The target was mouse prolactin-inducible protein homolog, a small secreted protein. The site considered here was a patch of β-strands and the loops around them, a surface that mixed aromatic, small aliphatic, polar and charged side chains.

Target sequence: QDDENVRKPLLIEIDVPSTAQENQEITVQVTVETQYRECMVIKAYLVSNEPMEGAFNYVQTRCLCNDHPIRFFWDIIITRTVTFATVIDIVREKNICPNDMAVVPITANRYYTYNTVRMN

The binder was an antibody Fv, whose heavy and light variable domains began as: VH: QVQLVQSGAEVKKPGSSVKVSCKASGYSIIFHETHWVRQAPGQGLEWMGEILTILKTIDYNQRFKGRVTITADESTSTAYMELSSLRSEDTAVYYCARGPGDDRNYPEIWGQGTLVTVSS VL: DIVMTQTPLSLSVTPGQPASISCRSSQSLLNGDGDNLLHWYLQKPGQSPQLLIYEASNRDSGVPDRFSGSGSGTDFTLKISRVEAEDVGVYYCMQSLLVPFTFGQGTKLEIK

Predicted starting complex, target first:
Amino acid sequence: QDDENVRKPLLIEIDVPSTAQENQEITVQVTVETQYRECMVIKAYLVSNEPMEGAFNYVQTRCLCNDHPIRFFWDIIITRTVTFATVIDIVREKNICPNDMAVVPITANRYYTYNTVRMN
Amino acid sequence: QVQLVQSGAEVKKPGSSVKVSCKASGYSIIFHETHWVRQAPGQGLEWMGEILTILKTIDYNQRFKGRVTITADESTSTAYMELSSLRSEDTAVYYCARGPGDDRNYPEIWGQGTLVTVSS
Amino acid sequence: DIVMTQTPLSLSVTPGQPASISCRSSQSLLNGDGDNLLHWYLQKPGQSPQLLIYEASNRDSGVPDRFSGSGSGTDFTLKISRVEAEDVGVYYCMQSLLVPFTFGQGTKLEIK
């Protein structure tokens, strides 16, 4: 019997500084853990309405299984106060999980939150 | 002050389309979901869909599939809902509402409503 | 779709007396974080809906403390400890666990 009550099969923790100096490189860290026994292919990325320097646009695709959480890192250079969305998608993608053994939940396939880094 | 101001009442003929606008002030529409909800006379509330503007993602209630188009214009801070192939059953007050800006998404702040009357 | 069922559909209350409204969902509204994605709204006559309670039990800013929400899973209750004239309107529960988001049928509260 599936647990149909879970809106989001993932537990997500986001660590981001709230402030930075001009031209400071900061790290956005996201830790993702599954509540499912099955593996999932997850795609992690940041989205902003302002151009940002550094590896901001780096899309990371990983196989998430229940044996340990996955951490994602983006290093970005702060040249202005910025607000961005951190997004985790559960996707159907081949050649990421071993033997393509991964599931996609019927719903709750996208997680997102907003963060602001203020430039001092 | 956070506020959503909708376009004025409209009278339409069956088979035509209507486009309702929802102008946001006091916040950026790109960091908050915009929901559309309608209420036929003497009836309850019916969720039509939402747009997650920064993510360029739109969720529709399948009951309206093919007839509803939800868009947003960041430059004018305005969301739009267009309903096509109008029928008398589409006579309703159409509301826009802002979400809290995270993935526990729900309408929190509502526009004043726009009455759309489809002549029978 | 998750079906939301409210009882009663109509309620007539003497001012100063308590009122209680039930909302039952066709499936559990608990998400993976243990939050109940059930919200309560009031639509006063001639007005837009306004948020009262989010996530089952949290009052929205500016909502009087005579309003309280409780429940978990599939059964939820909105209570008004002392009904005032300004509380007249239609109360809706709503789930945000699964798209499409769905509302209960509404409970009309009137003053005797």

Residues are numbered sequentially along each chain, without a standard antibody scheme. The target's strands contributed V47, T83, A85, V87 and the run R110, Y111, Y112, T113, Y114. Its loops added S48, N49, Y36, P105 to A108, and an amino-terminal stretch including V6, K8 and P9. Nothing was measured in a laboratory: the structures were computed, and every effect was judged from the predicted interface. Each design was made from, and compared with, the best one so far, called the parent sequence. Binder residues are marked heavy or light, and unmarked residues belong to the target.

The first design, heavy L55→Y + light L97→Q + light L98→H, was predicted to be deleterious. It exchanged three leucines in CDR-H2 and CDR-L3 for more polar side chains. Neither the starting antibody nor this variant could be placed on the target with confidence, so no contacts were available to explain the decline.

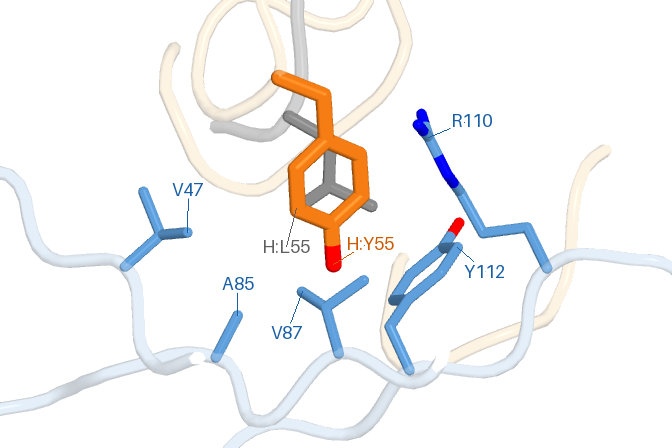
Heavy L55→Y with target V47, A85, V87, R110 and Y112, the old side chain in gray, the new one in orange and the target residues in blue. Each close-up shows one of several predicted models, with close polar atoms joined by dashes; the text goes by what most predictions agree on, which may be fewer bonds.

Heavy I54→M + heavy G101→F + light S28→N was predicted to be neutral. A more flexible side chain in CDR-H2, a new aromatic ring in CDR-H3 and an amide in CDR-L1 left the binding mode undefined. The starting sequence remained the parent.

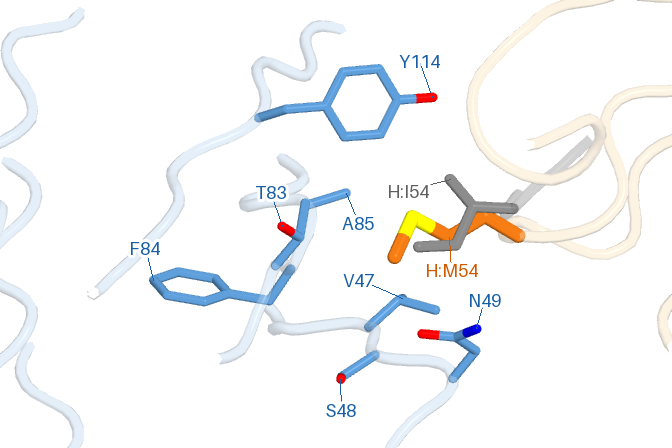
Heavy I54→M with target V47, S48, N49, T83, F84, A85 and Y114.

For light Q27→N + light D33→I + light L97→D, the predicted effect was neutral. The set removed a negative charge from CDR-L1 and introduced one in CDR-L3, but the antibody still had no reliable position on the target, and none of the substitutions was kept.

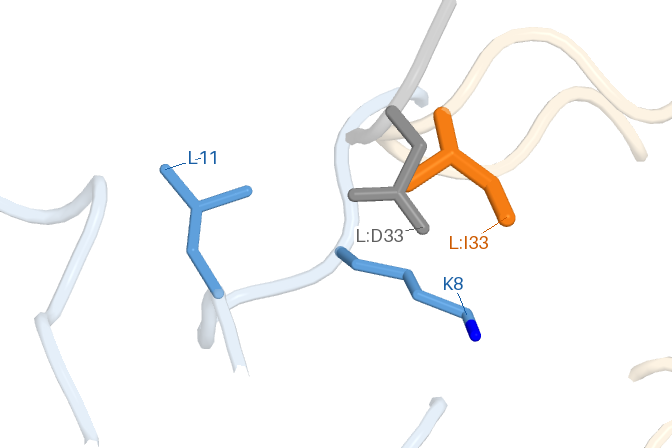
Light D33→I with target K8 and L11.

The single substitution heavy T57→E was predicted to be beneficial. The antibody now adopted a defined pose, in which the new CDR-H2 glutamate formed a salt bridge with R110. Threonine is short and uncharged, whereas glutamate can extend a carboxylate toward the positively charged guanidinium group of an arginine. This pairing plausibly helped to fix one orientation on the strands. The design became the parent sequence.

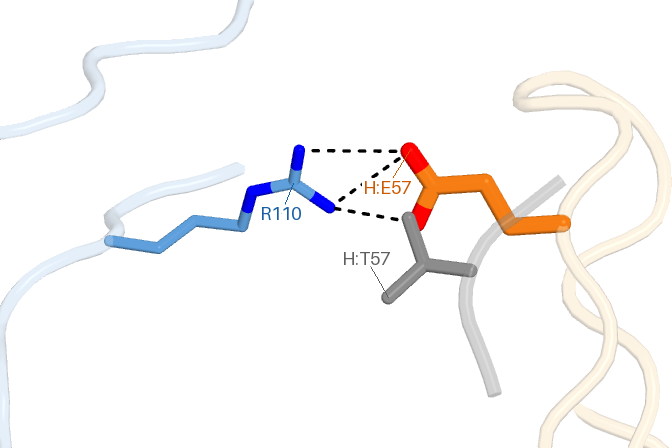
Heavy T57→E with target R110.

Heavy I30→S was predicted to be strongly deleterious. In the parent sequence this CDR-H1 isoleucine rested against T83, and with serine the complex could no longer be modelled confidently. Although threonine is polar, its methyl group offers a small nonpolar surface. Serine was probably too small and too polar to cover it as isoleucine had.

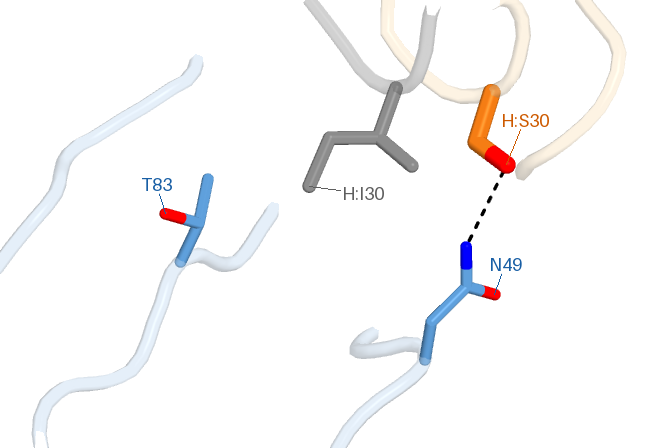
Heavy I30→S with target N49 and T83.

In CDR-H3, heavy N105→F was predicted to be strongly deleterious. The asparagine had only grazed Y112, yet its replacement cost the antibody its defined pose. So slight a contact did not account for the loss. The bulky ring may have crowded the interface or changed the shape of the loop.

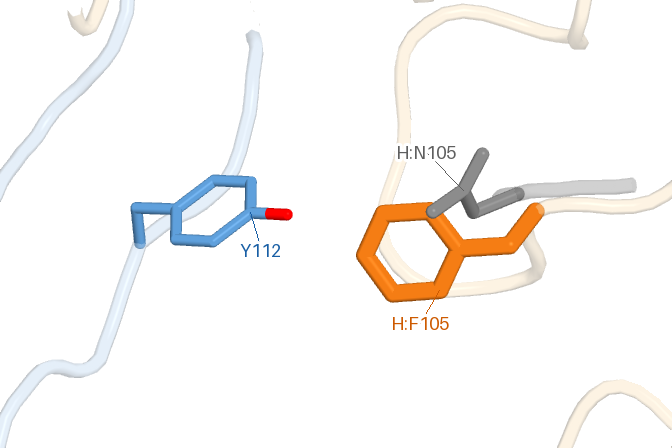
Heavy N105→F with target Y112, the old binder superimposed on the new pose.

The combination heavy I30→T + heavy F31→L + heavy D102→W was predicted to be strongly deleterious. Both CDR-H1 residues had lain against T83. Heavy D102 had packed against T113, hydrogen-bonded through its backbone to Y112, and bonded to the backbone of Y114. No dependable pose survived. Reduced nonpolar bulk near T83 or a large indole in place of a carboxylate could each have been responsible, and the design did not separate them.

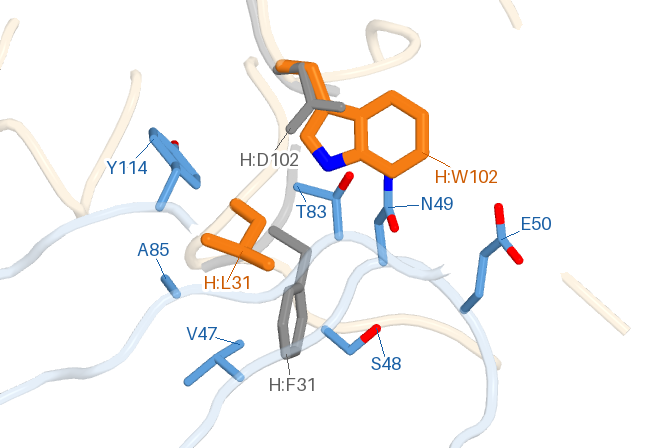
Heavy F31→L + heavy D102→W with target V47, S48, N49, E50, T83, A85 and Y114, the old binder superimposed on the new pose.

Heavy I30→V was predicted to be neutral. Valine kept the contact with T83 and also touched N49. Elsewhere contacts were traded: heavy E33 gained a hydrogen bond to Y114 and light L30 met V6, for example, while heavy L52 left Y112 and light L97 left T107. Set beside the serine result, this suggested that the position tolerated a smaller side chain provided it stayed branched and nonpolar. The parent sequence kept its isoleucine.

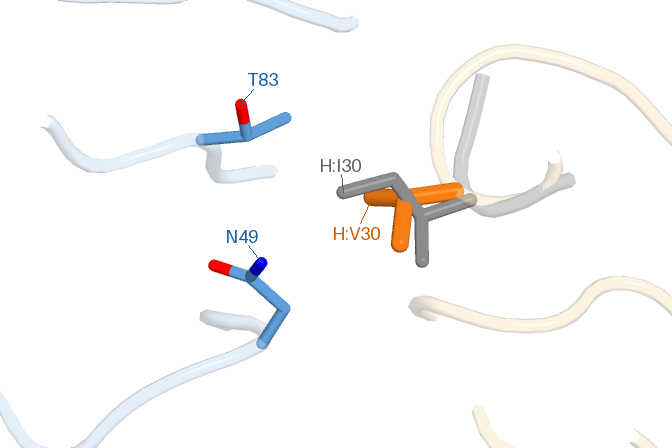
Heavy I30→V with target N49 and T83.

In CDR-L1, light G32→D was predicted to be beneficial. Glycine had offered only a backbone hydrogen bond to T107. Aspartate preserved it, packed against P105 and T107, and added hydrogen bonds to the T107 side chain and the backbone of I106 and T107. Its neighbor, light D33, gained a backbone hydrogen bond to K8, while heavy L55 lost touch with A85. Loops often expose backbone amides, and a short carboxylate is well suited to accept bonds from these and from a nearby hydroxyl, which probably explained the gain. The substitution was carried forward.

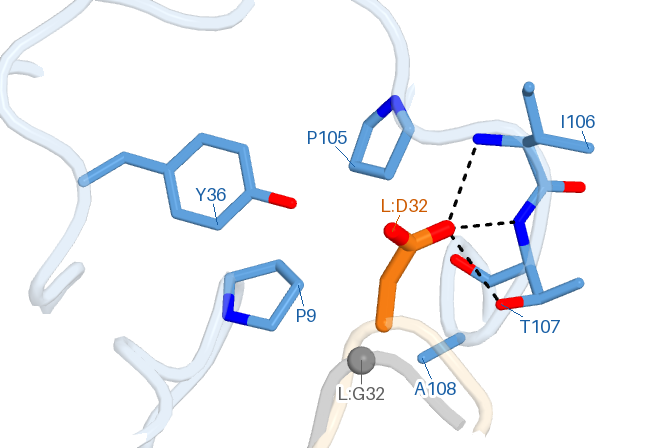
Light G32→D with target P9, Y36, P105, I106, T107 and A108.

The pair heavy D102→E + heavy D103→S was predicted to be beneficial. The longer glutamate kept the hydrogen bond and packing with T113 and now lay against Y114, though it lacked the aspartate's bonds to Y112 and the Y114 backbone. Serine gave up packing with Y111 and Y112, retained the backbone-to-backbone bond with Y112, and made a further bond to that backbone. Around them, heavy F31 reached F84 and A85 and heavy H32 bonded to Y114, while CDR-H2 shed some packing. CDR-H3 may have fitted the strand better, but neither substitution could be credited alone. Both entered the parent sequence.

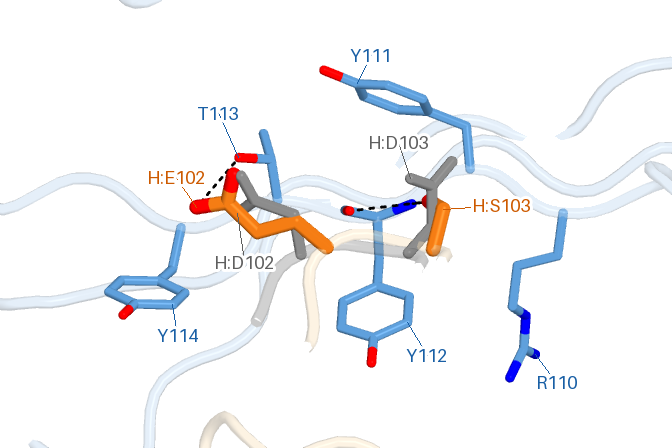
Heavy D102→E + heavy D103→S with target R110, Y111, Y112, T113 and Y114.

Heavy E33→Q + light D32→G was predicted to be deleterious. Heavy E33 had hydrogen-bonded to Y112, which the glutamine here only brushed. The restored glycine made backbone bonds to Y36 and I106 but lost the aspartate's network around T107, and heavy S103 lost its backbone pairing with Y112. Removal of the light-chain aspartate was a likely cause, given its earlier benefit, although this design alone could not apportion the effect.

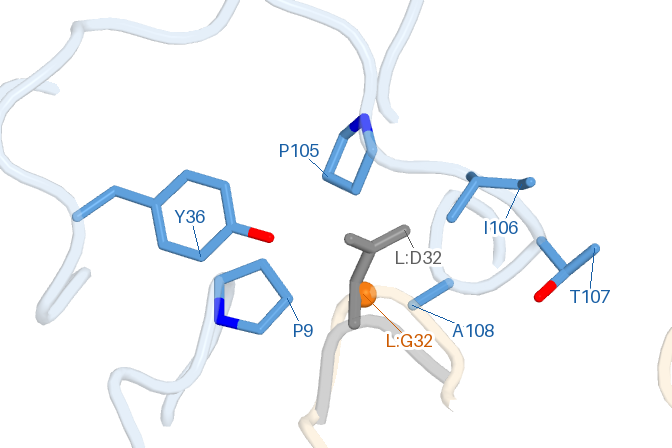
Light D32→G with target P9, Y36, P105, I106, T107 and A108.

For heavy E102→N, the predicted effect was deleterious. Asparagine still bonded to and packed against T113, and it bonded to the backbone of Y114, but it no longer packed against that tyrosine. CDR-H1 also shifted, with heavy F31 leaving F84 and A85 and heavy I30 moving from N49 to T83. The new side chain behaved much like the earlier aspartate, which has the same length. Glutamate's reach therefore seemed useful, though its charge may also have counted, and it was retained.

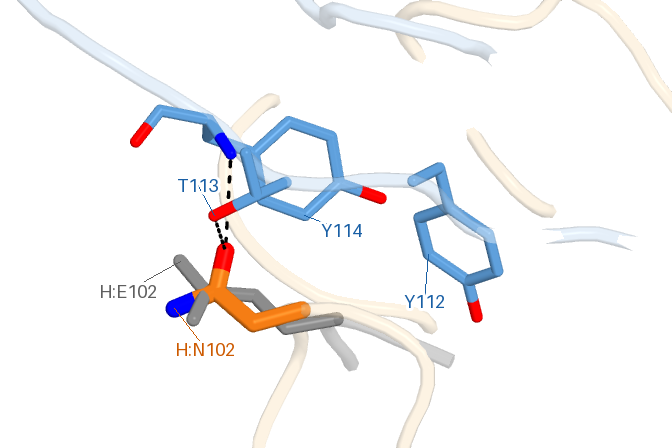
Heavy E102→N with target Y112, T113 and Y114.

Heavy S28→N + heavy T53→P + heavy Y106→W, one substitution in each heavy-chain CDR, was predicted to be beneficial. None of these positions made a persistent contact with the target before or after, and the only gain was packing between heavy H32 and Y114. The contacts thus explained little. Proline might have stiffened CDR-H2, or tryptophan might have supported CDR-H3 from within, but no substitution was tested separately. All three were carried forward.

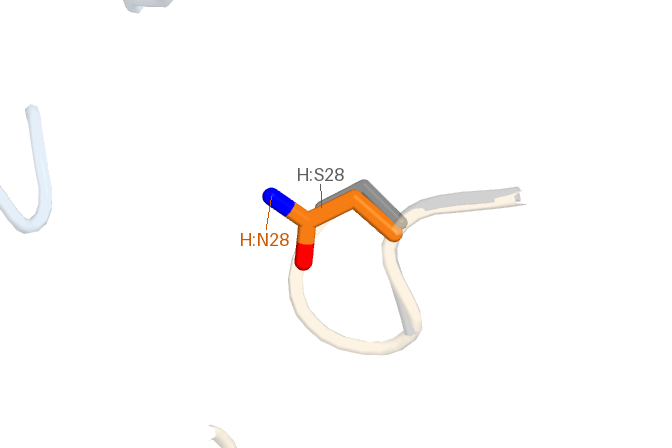
Heavy S28→N, with no target residue near enough to be drawn.

Heavy G101→Y was predicted to be deleterious. The glycine had scarcely touched Y112, whereas tyrosine packed against Y114. Heavy I54 and heavy L55 gained packing, and heavy F31 gained a backbone bond to Y114, but heavy F31 left F84 and A85 and heavy H32 lost its hydrogen bond to Y114. The added contact may have come at the expense of a CDR-H3 conformation that glycine adopts easily. The parent sequence was unchanged.

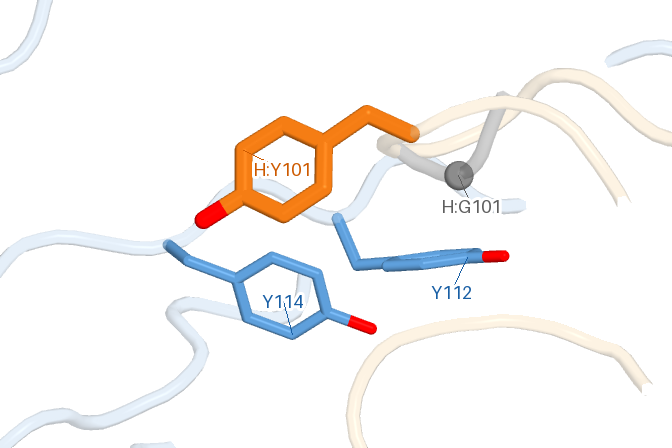
Heavy G101→Y with target Y112 and Y114.

On its own, heavy E33→Q was predicted to be slightly beneficial. This time glutamine kept the hydrogen bond to Y112, which suggested that a neutral amide could partner the tyrosine as well as a carboxylate could. Heavy F31 gained a backbone bond to Y114 and heavy I54 packed against it, while heavy F31 left F84 and A85 and heavy H32 lost its bond to Y114. These same shifts had accompanied the deleterious heavy G101→Y, so they did not explain the small gain. The result pointed further toward light D32→G as the harmful member of the earlier pair, although the background had since changed. Glutamine was kept.

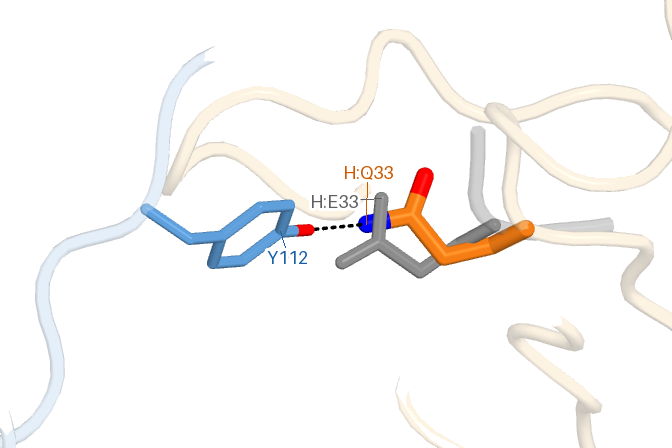
Heavy E33→Q with target Y112.

Heavy G101→M was predicted to be strongly deleterious. Methionine packed against Y114, where glycine had made only glancing contact with Y112 and Y114. The adjacent heavy E102 gained a backbone bond to Y112 but lost its hydrogen bond and packing with T113 and its bond to the Y114 backbone. Both large side chains tried here in a defined complex had thus fared badly, probably because the loop needed glycine's small size or flexibility. The neutral design containing phenylalanine had had no defined pose to lose.

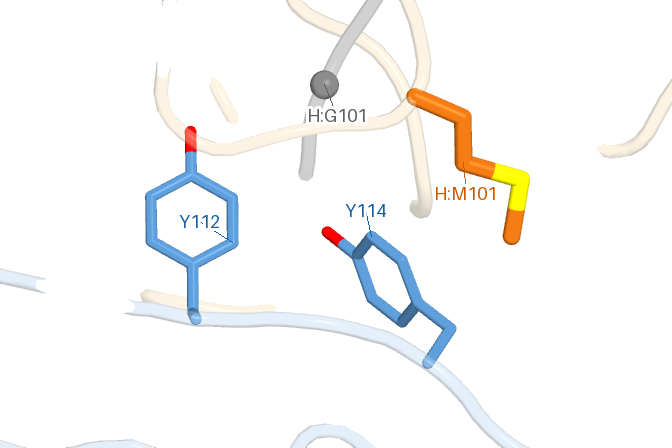
Heavy G101→M with target Y112 and Y114.

The best design overall was the one obtained by adding heavy E33→Q alone to its parent sequence. Relative to the start it carried heavy S28→N + heavy E33→Q + heavy T53→P + heavy T57→E + heavy D102→E + heavy D103→S + heavy Y106→W + light G32→D. It was predicted to be far better than the starting antibody, and its interface was modelled with confidence.

Final sequence: VH: QVQLVQSGAEVKKPGSSVKVSCKASGYNIIFHQTHWVRQAPGQGLEWMGEILPILKEIDYNQRFKGRVTITADESTSTAYMELSSLRSEDTAVYYCARGPGESRNWPEIWGQGTLVTVSS VL: DIVMTQTPLSLSVTPGQPASISCRSSQSLLNDDGDNLLHWYLQKPGQSPQLLIYEASNRDSGVPDRFSGSGSGTDFTLKISRVEAEDVGVYYCMQSLLVPFTFGQGTKLEIK

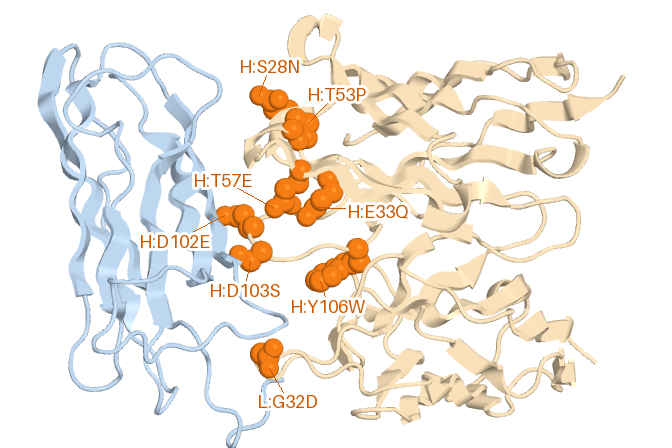
The whole final complex, with the target in pale blue, the binder in pale orange and the side chains that differ from the start as orange spheres.

Taken together, the predictions favored a binder that met the target strand from R110 to Y114 with well-placed polar groups. Glutamate at heavy 57 paired with R110, and glutamate at heavy 102, preferred to asparagine, spanned T113 and Y114. Serine at heavy 103 bonded to the backbone of Y112, and glutamine at heavy 33 was a slightly better partner for that tyrosine than glutamate. On the neighboring target loop, the predictions favored aspartate at light 32, bonded to I106 and T107, with light D33 reaching K8 and A108 and light L97 resting on T107.

Nonpolar packing accompanied these bonds. Heavy 30, near N49 and T83, did best with isoleucine or valine. Heavy F31 covered T83 and Y114, while heavy L52, I54 and L55 between them covered V47, Y112 and Y114, and framework residue heavy E74 added a hydrogen bond to N49, although none of these was varied alone. Asparagine, proline and tryptophan at heavy 28, 53 and 106 were favored as a group despite lacking steady contacts. The predictions argued against serine at heavy 30, a return to glycine at light 32, and large side chains at heavy 101 or 105, where residues that hardly touched the target were still costly to replace.